# Redesigning a nanobody against Frog virus 3 protein 088R

The target was the putative FAD-linked sulfhydryl oxidase 088R from Frog virus 3.

Target sequence: MHGCNCNRVSGHLSAVRSSGLENGPFGPSGFGPSMWFTMHSGAAERAIRGGYLTENEKAAWESWLRNLWVCIPCESCRRHYMGIVNAVDFGSVNTGDKVFRLTVDIHNMVNARLNKPHVTLQKAICIYGLDTKLGPASTITFRANTSTFN

Starting nanobody, numbered sequentially along the chain: QVQLVESGGGMVQPGGSLRLSCAASGFLFGVYFMAWVRRAPGKGPEWVSTINGRGSSTYYADSVKGRFTISRDNAKNTLYLQMNSLKPEDTALYYCARLADPDGVRSTEGVEYWGQGTQVTVSS

Nothing was tested in the laboratory; all structures and effects on binding were computed predictions.

## 1. D101N/E112A

The first design combined D101N and E112A in the binder's CDR3 loop, and it ranked slightly higher than the starting nanobody. Binder Asp101 had formed a hydrogen bond with target His80, whereas Asn101 lay against target Met109 and Ala112. Shortening binder Glu112 to alanine removed its hydrogen bond to target His118.

Those bonds thus seemed dispensable, though neither change could be credited alone. This design became the template, the best so far and the base for further changes.

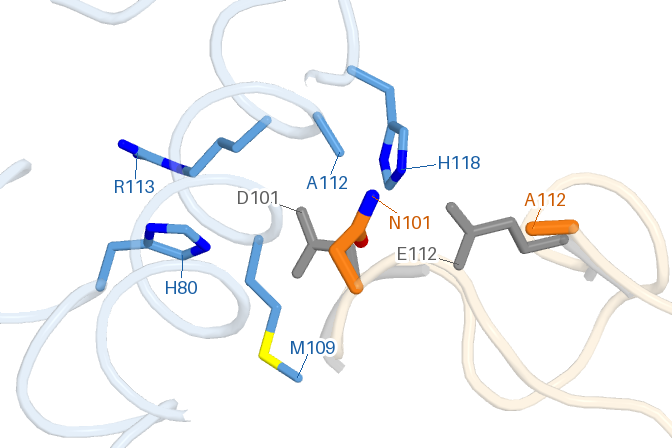
D101N/E112A with target His80, Met109, Ala112, Arg113 and His118, showing old side chains in gray, new ones in orange and target residues in blue. Throughout, dashed lines are the polar contacts of just the one model drawn; the discussion ignores those that don't recur across predictions.

## 2. N101W

With N101W, the nanobody was predicted to bind more weakly than the template. Where binder Asn101 had touched target Met109 and Ala112, the large indole ring spread across target Gly83, Ile84, Ala87 and Met109. Other binder residues lost partners: Asn52 left target Ala87, Pro102 traded target Ile84 for His80, and Val31 traded target Leu102 for Met109.

Tryptophan may have competed for surface that the binder already used. The template kept Asn101.

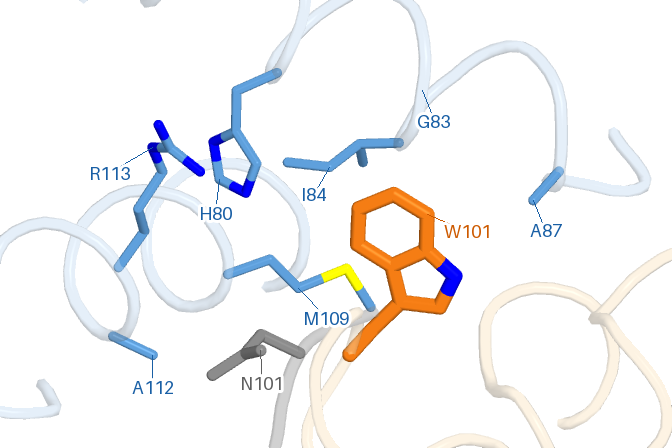
N101W among target residues including Gly83, Ile84, Ala87, Met109 and Ala112.

## 3. S57T/A112E

Pairing S57T in CDR2 with A112E in CDR3 was predicted to be neutral. Neither serine nor threonine at binder position 57 had a lasting contact with the target, and the restored Glu112 only grazed target His118. Binder Pro102 picked up target Met109 without evident benefit. Both changed positions appeared peripheral, and neither change was kept.

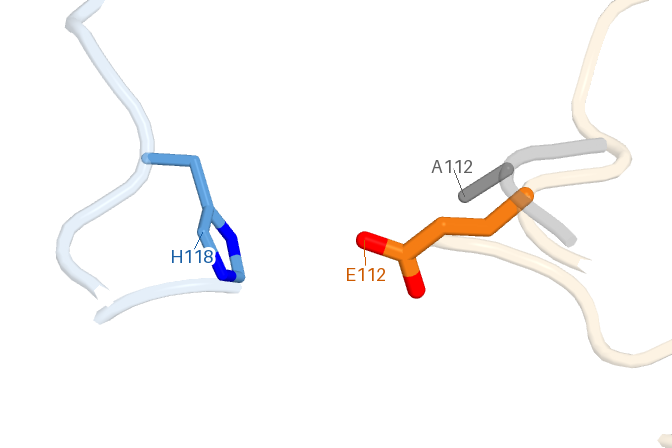
A112E beside target His118.

## 4. R54T

The CDR2 change R54T left the ranking about the same. Binder Arg54 had rested against target Ala87 and Asp89 and hydrogen-bonded to the backbone of target Asn86, while sitting near the like charge of target Arg66. Thr54 retained only the contact with Asp89 and the main-chain hydrogen bond that this position shared with Ala87.

Relief from charge repulsion may have balanced the lost contacts. Arg54 stayed in the template.

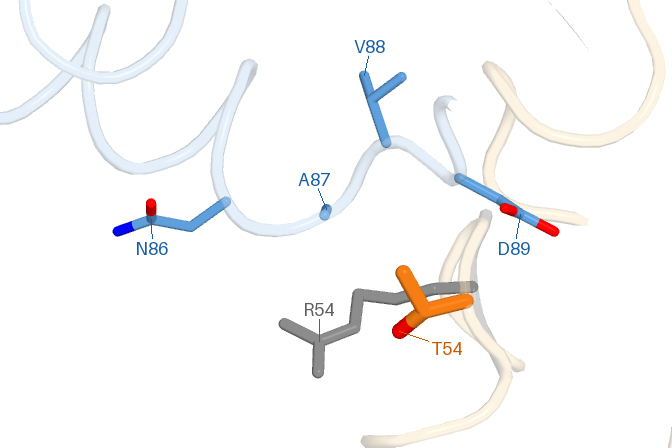
R54T with target Asn86, Ala87, Val88 and Asp89.

## 5. R106E/A112E

The CDR3 pair R106E/A112E was predicted to be strongly deleterious. Neither binder position held a stable contact before or after, yet the nanobody adopted a different pose, so local contacts did not explain the result.

Together the changes made CDR3 considerably more negative, which might have altered its shape or its electrostatic fit to the target. Since Glu112 had been tolerated in design 3, R106E was the likelier cause, but it was not tried alone. Both changes were discarded.

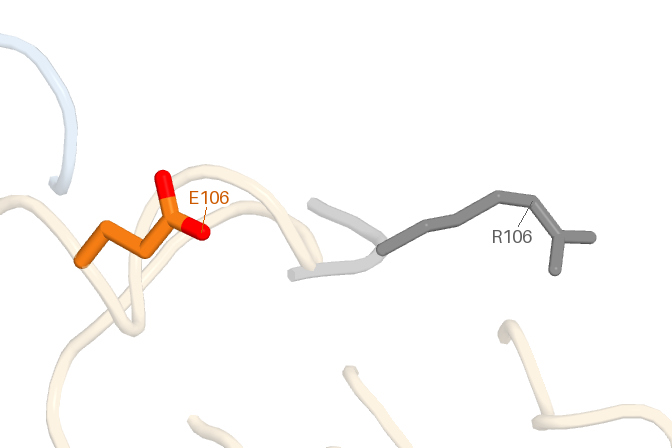
R106E, with the old binder superimposed on the new pose and no target residue near enough to draw.

## 6. G104H

A design carrying G104H in CDR3 was slightly superior by the score. Neither glycine nor histidine at this position engaged the target consistently. Elsewhere, binder Val31 shifted from target Leu102 to Met109, binder Asn101 lost target Met109, and binder Pro102 lost target Ile84.

These shifts offered no clear reason for the small gain. Replacing glycine restricts the backbone, so an effect on loop shape was possible. His104 entered the template.

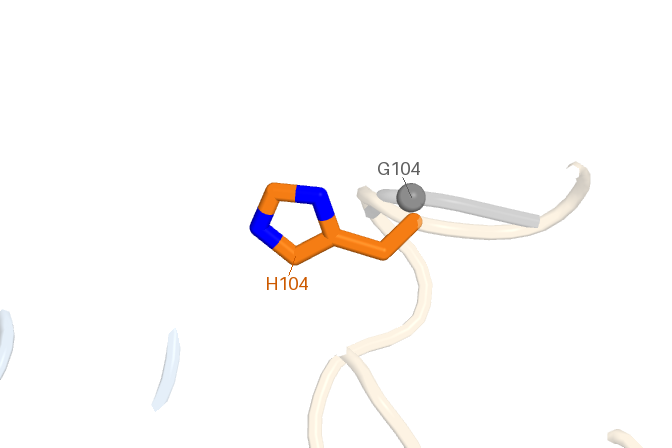
G104H, with no target residue within drawing range.

## 7. A112Q

A112Q made no appreciable difference to predicted binding. Unlike alanine, binder Gln112 reached target His118 and formed a hydrogen bond. The binder's Val31, Asn101 and Pro102 also regained target Leu102, Met109 and Ile84, respectively.

Once again, reaching His118 seemed to matter little, perhaps because an exposed polar group bonds about as well to water as to a partner protein. The template retained alanine.

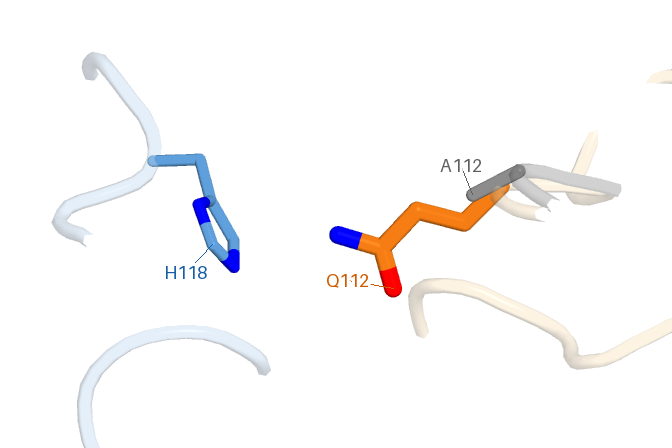
A112Q beside target His118.

## 8. T108V

The T108V design ranked about level with the template. It exchanged a hydroxyl for a methyl group at a CDR3 position that made no persistent target contact in either form. Binder Val31 moved from target Met109 to Leu102, while binder Arg54 gained target Val88 and binder Pro102 gained target Met109.

With no target surface to cover, the more hydrophobic side chain presumably had little to offer. It was not carried forward.

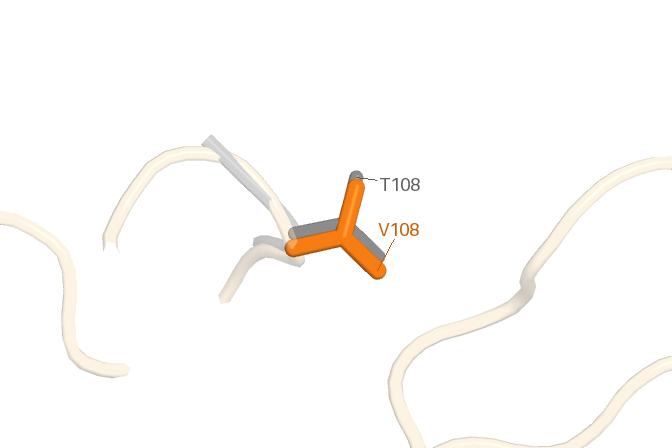
T108V, with no target residue close enough to show.

## 9. H104E/S107G

Together, H104E and S107G were predicted to destabilize the complex severely. Binder His104 and Ser107 had lacked steady target contacts, but after the changes the nanobody could not be placed reliably.

No direct contact accounted for this. Added negative charge, as in design 5, or extra flexibility from glycine could have disturbed CDR3, and the two could not be separated. The template was left as it was.

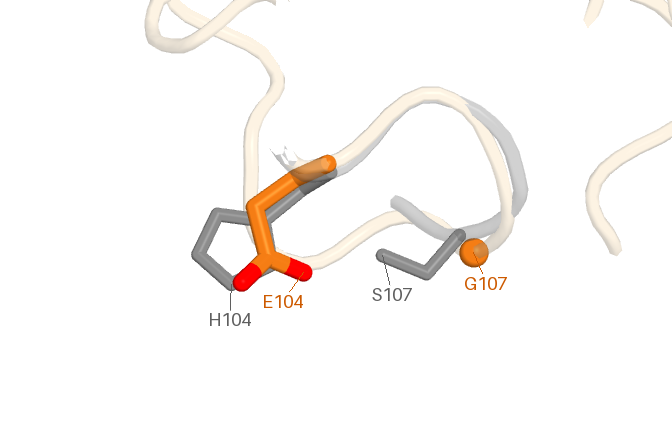
H104E/S107G, with the old binder overlaid on the new pose and no target residue in range.

## 10. L28E

L28E, in CDR1, ranked far lower than the template. Binder Leu28 had nestled against target Lys98, Arg101 and Leu102; with glutamate, the binding mode became uncertain.

The nearby positive charges might seem to invite an acid. However, lysine and arginine also have long hydrocarbon stems, which together with target Leu102 probably formed a nonpolar seat fitted to leucine. Leu28 was retained.

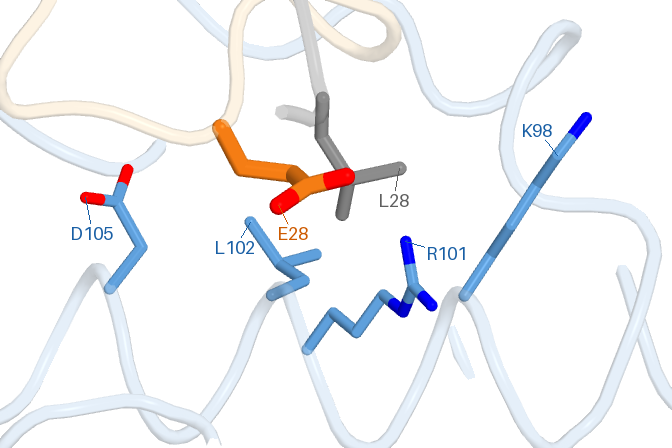
L28E with target Lys98, Arg101, Leu102 and Asp105.

## 11. G30N

After the CDR1 change G30N, the nanobody was predicted to bind much more weakly. Binder Gly30 had shared a main-chain hydrogen bond with target Asp89, and the Asn30 design yielded no dependable arrangement of the two proteins.

Asparagine has the same backbone bonding groups, but glycine permits a close approach and unusual backbone angles, either of which this bond may have required. Gly30 remained.

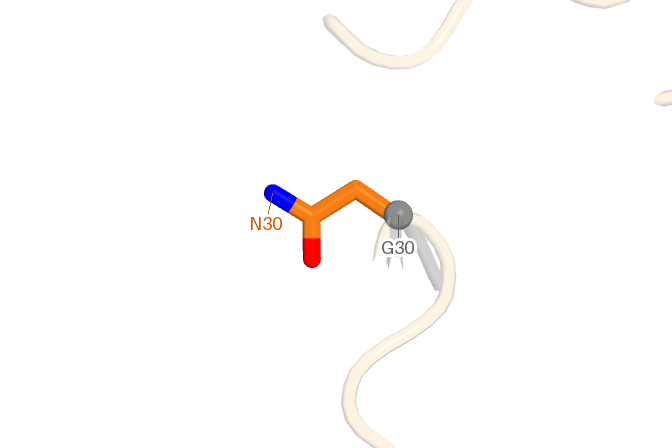
G30N, with the old binder laid over the new pose and no target residue near enough to appear.

## 12. L28Y

L28Y proved far inferior by the score. The packing of binder Leu28 against target Lys98, Arg101 and Leu102 gave way to a complex too uncertain to interpret.

Tyrosine offers plenty of nonpolar surface, but it is longer and flatter than leucine and ends in a hydroxyl. Taken with L28E, this suggested that the site selected for shape as well as hydrophobicity. The change was dropped.

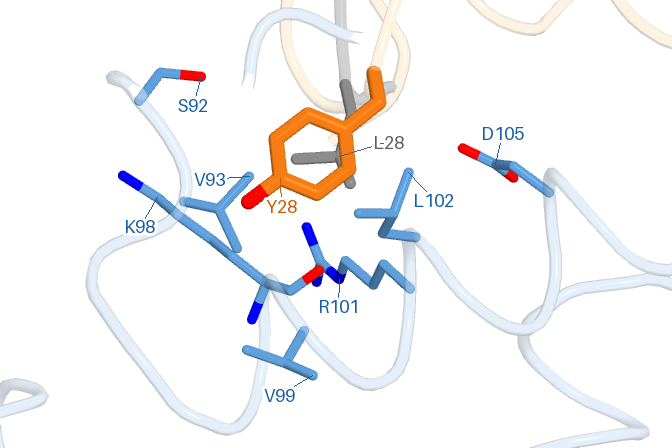
L28Y among target residues including Val93, Lys98, Arg101 and Leu102.

## 13. R54M

R54M was predicted to be highly deleterious. Binder Arg54 had engaged target Asn86, Ala87 and Asp89, whereas the methionine design had no well-defined placement.

Loss of the positive charge could not be the whole reason, because threonine had been tolerated on an earlier template. Perhaps this position near target Asp89 needed a polar side chain, as both arginine and threonine provided. The template kept Arg54.

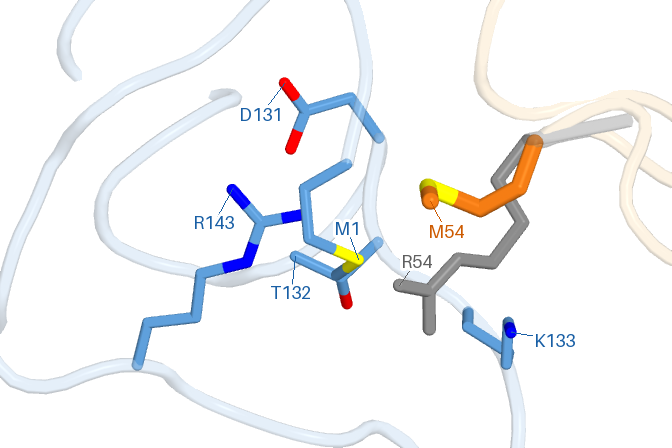
R54M, with the old binder superimposed on the new pose and target Met1, Asp131, Thr132, Lys133 and Arg143 drawn.

## 14. N101G

With N101G, the nanobody was predicted to bind more tightly than the template. Binder Asn101 had leaned on target Ala112, while Gly101 only brushed target Met109. Its neighbor Pro102, however, settled onto target Gly83 and Ile84, and binder Val31 returned from target Met109 to Leu102.

Removing the side chain may have given CDR3 the room or backbone freedom to seat its proline against the target helix. That reading also fitted the poorer result with bulky tryptophan. Gly101 joined the template.

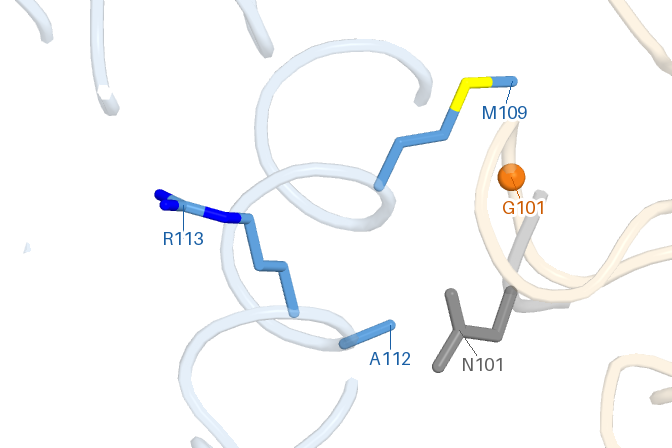
N101G with target Met109, Ala112 and Arg113.

## 15. L28R/R54N

The combination L28R/R54N ranked far lower than the template. It replaced both the binder leucine seated on target Lys98, Arg101 and Leu102 and the binder arginine beside target Asn86, Ala87 and Asp89, and no trustworthy pose emerged.

Arginine at binder position 28 would have faced like charges at an already sensitive site, but a contribution from Asn54 could not be excluded. Neither change was adopted.

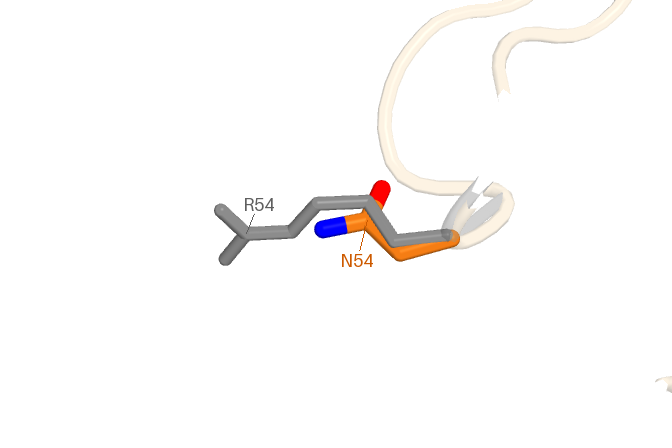
R54N, with the old binder overlaid on the new pose and no target residue close enough to draw.

## The best design

Design 14 was the best overall: QVQLVESGGGMVQPGGSLRLSCAASGFLFGVYFMAWVRRAPGKGPEWVSTINGRGSSTYYADSVKGRFTISRDNAKNTLYLQMNSLKPEDTALYYCARLAGPDHVRSTEGVAYWGQGTQVTVSS

It differed from the starting nanobody by D101G/G104H/E112A and ranked far higher, with a confidently predicted interface. The original CDR1, CDR2 and framework contacts were all present. In CDR3, binder Pro102 now lay against target His80, Gly83 and Ile84, and binder Asp103 hydrogen-bonded to target His80.

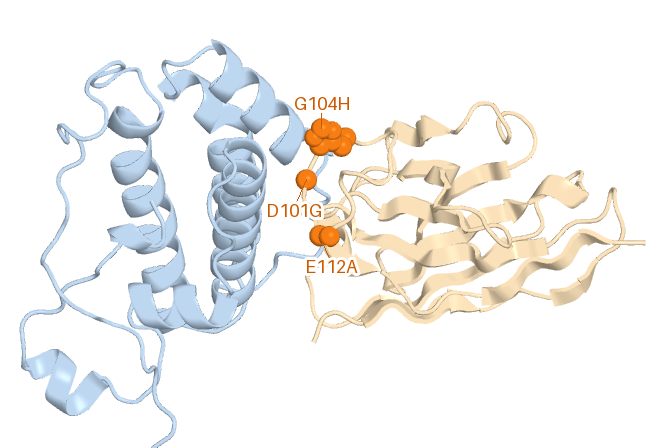
The whole final complex, with the target in pale blue, the binder in pale orange and the changes D101G/G104H/E112A as orange spheres.

## What this target wants from a binder

The predictions favored an intact CDR1, with a branched, nonpolar Leu28 against target Lys98, Arg101 and Leu102, and Gly30 bonded to the backbone of target Asp89. Binder Val31 covered target Val88, Leu102 and Asp105, while binder Tyr32 bonded to Asp105 and touched target Met109. The binder's Phe33, Asn52 and Gly53 gathered around target Ala87, and its framework Asn74 bonded to target Asp89. Of these binder positions, only 28 and 30 were varied, so the preferences of the rest remained untested.

At binder position 54, the predictions accepted polar arginine or threonine. In CDR3 they favored glycine at 101, beside a proline resting on the target helix, and slightly preferred histidine to glycine at 104. Binder positions 57, 108 and 112 appeared tolerant of the changes tried.

The predictions disfavored a charged or aromatic residue at binder position 28, asparagine at 30, methionine at 54 and bulk at 101. They also went against the paired changes that put glutamate at 104 or 106, even though those positions had no steady contact with the target.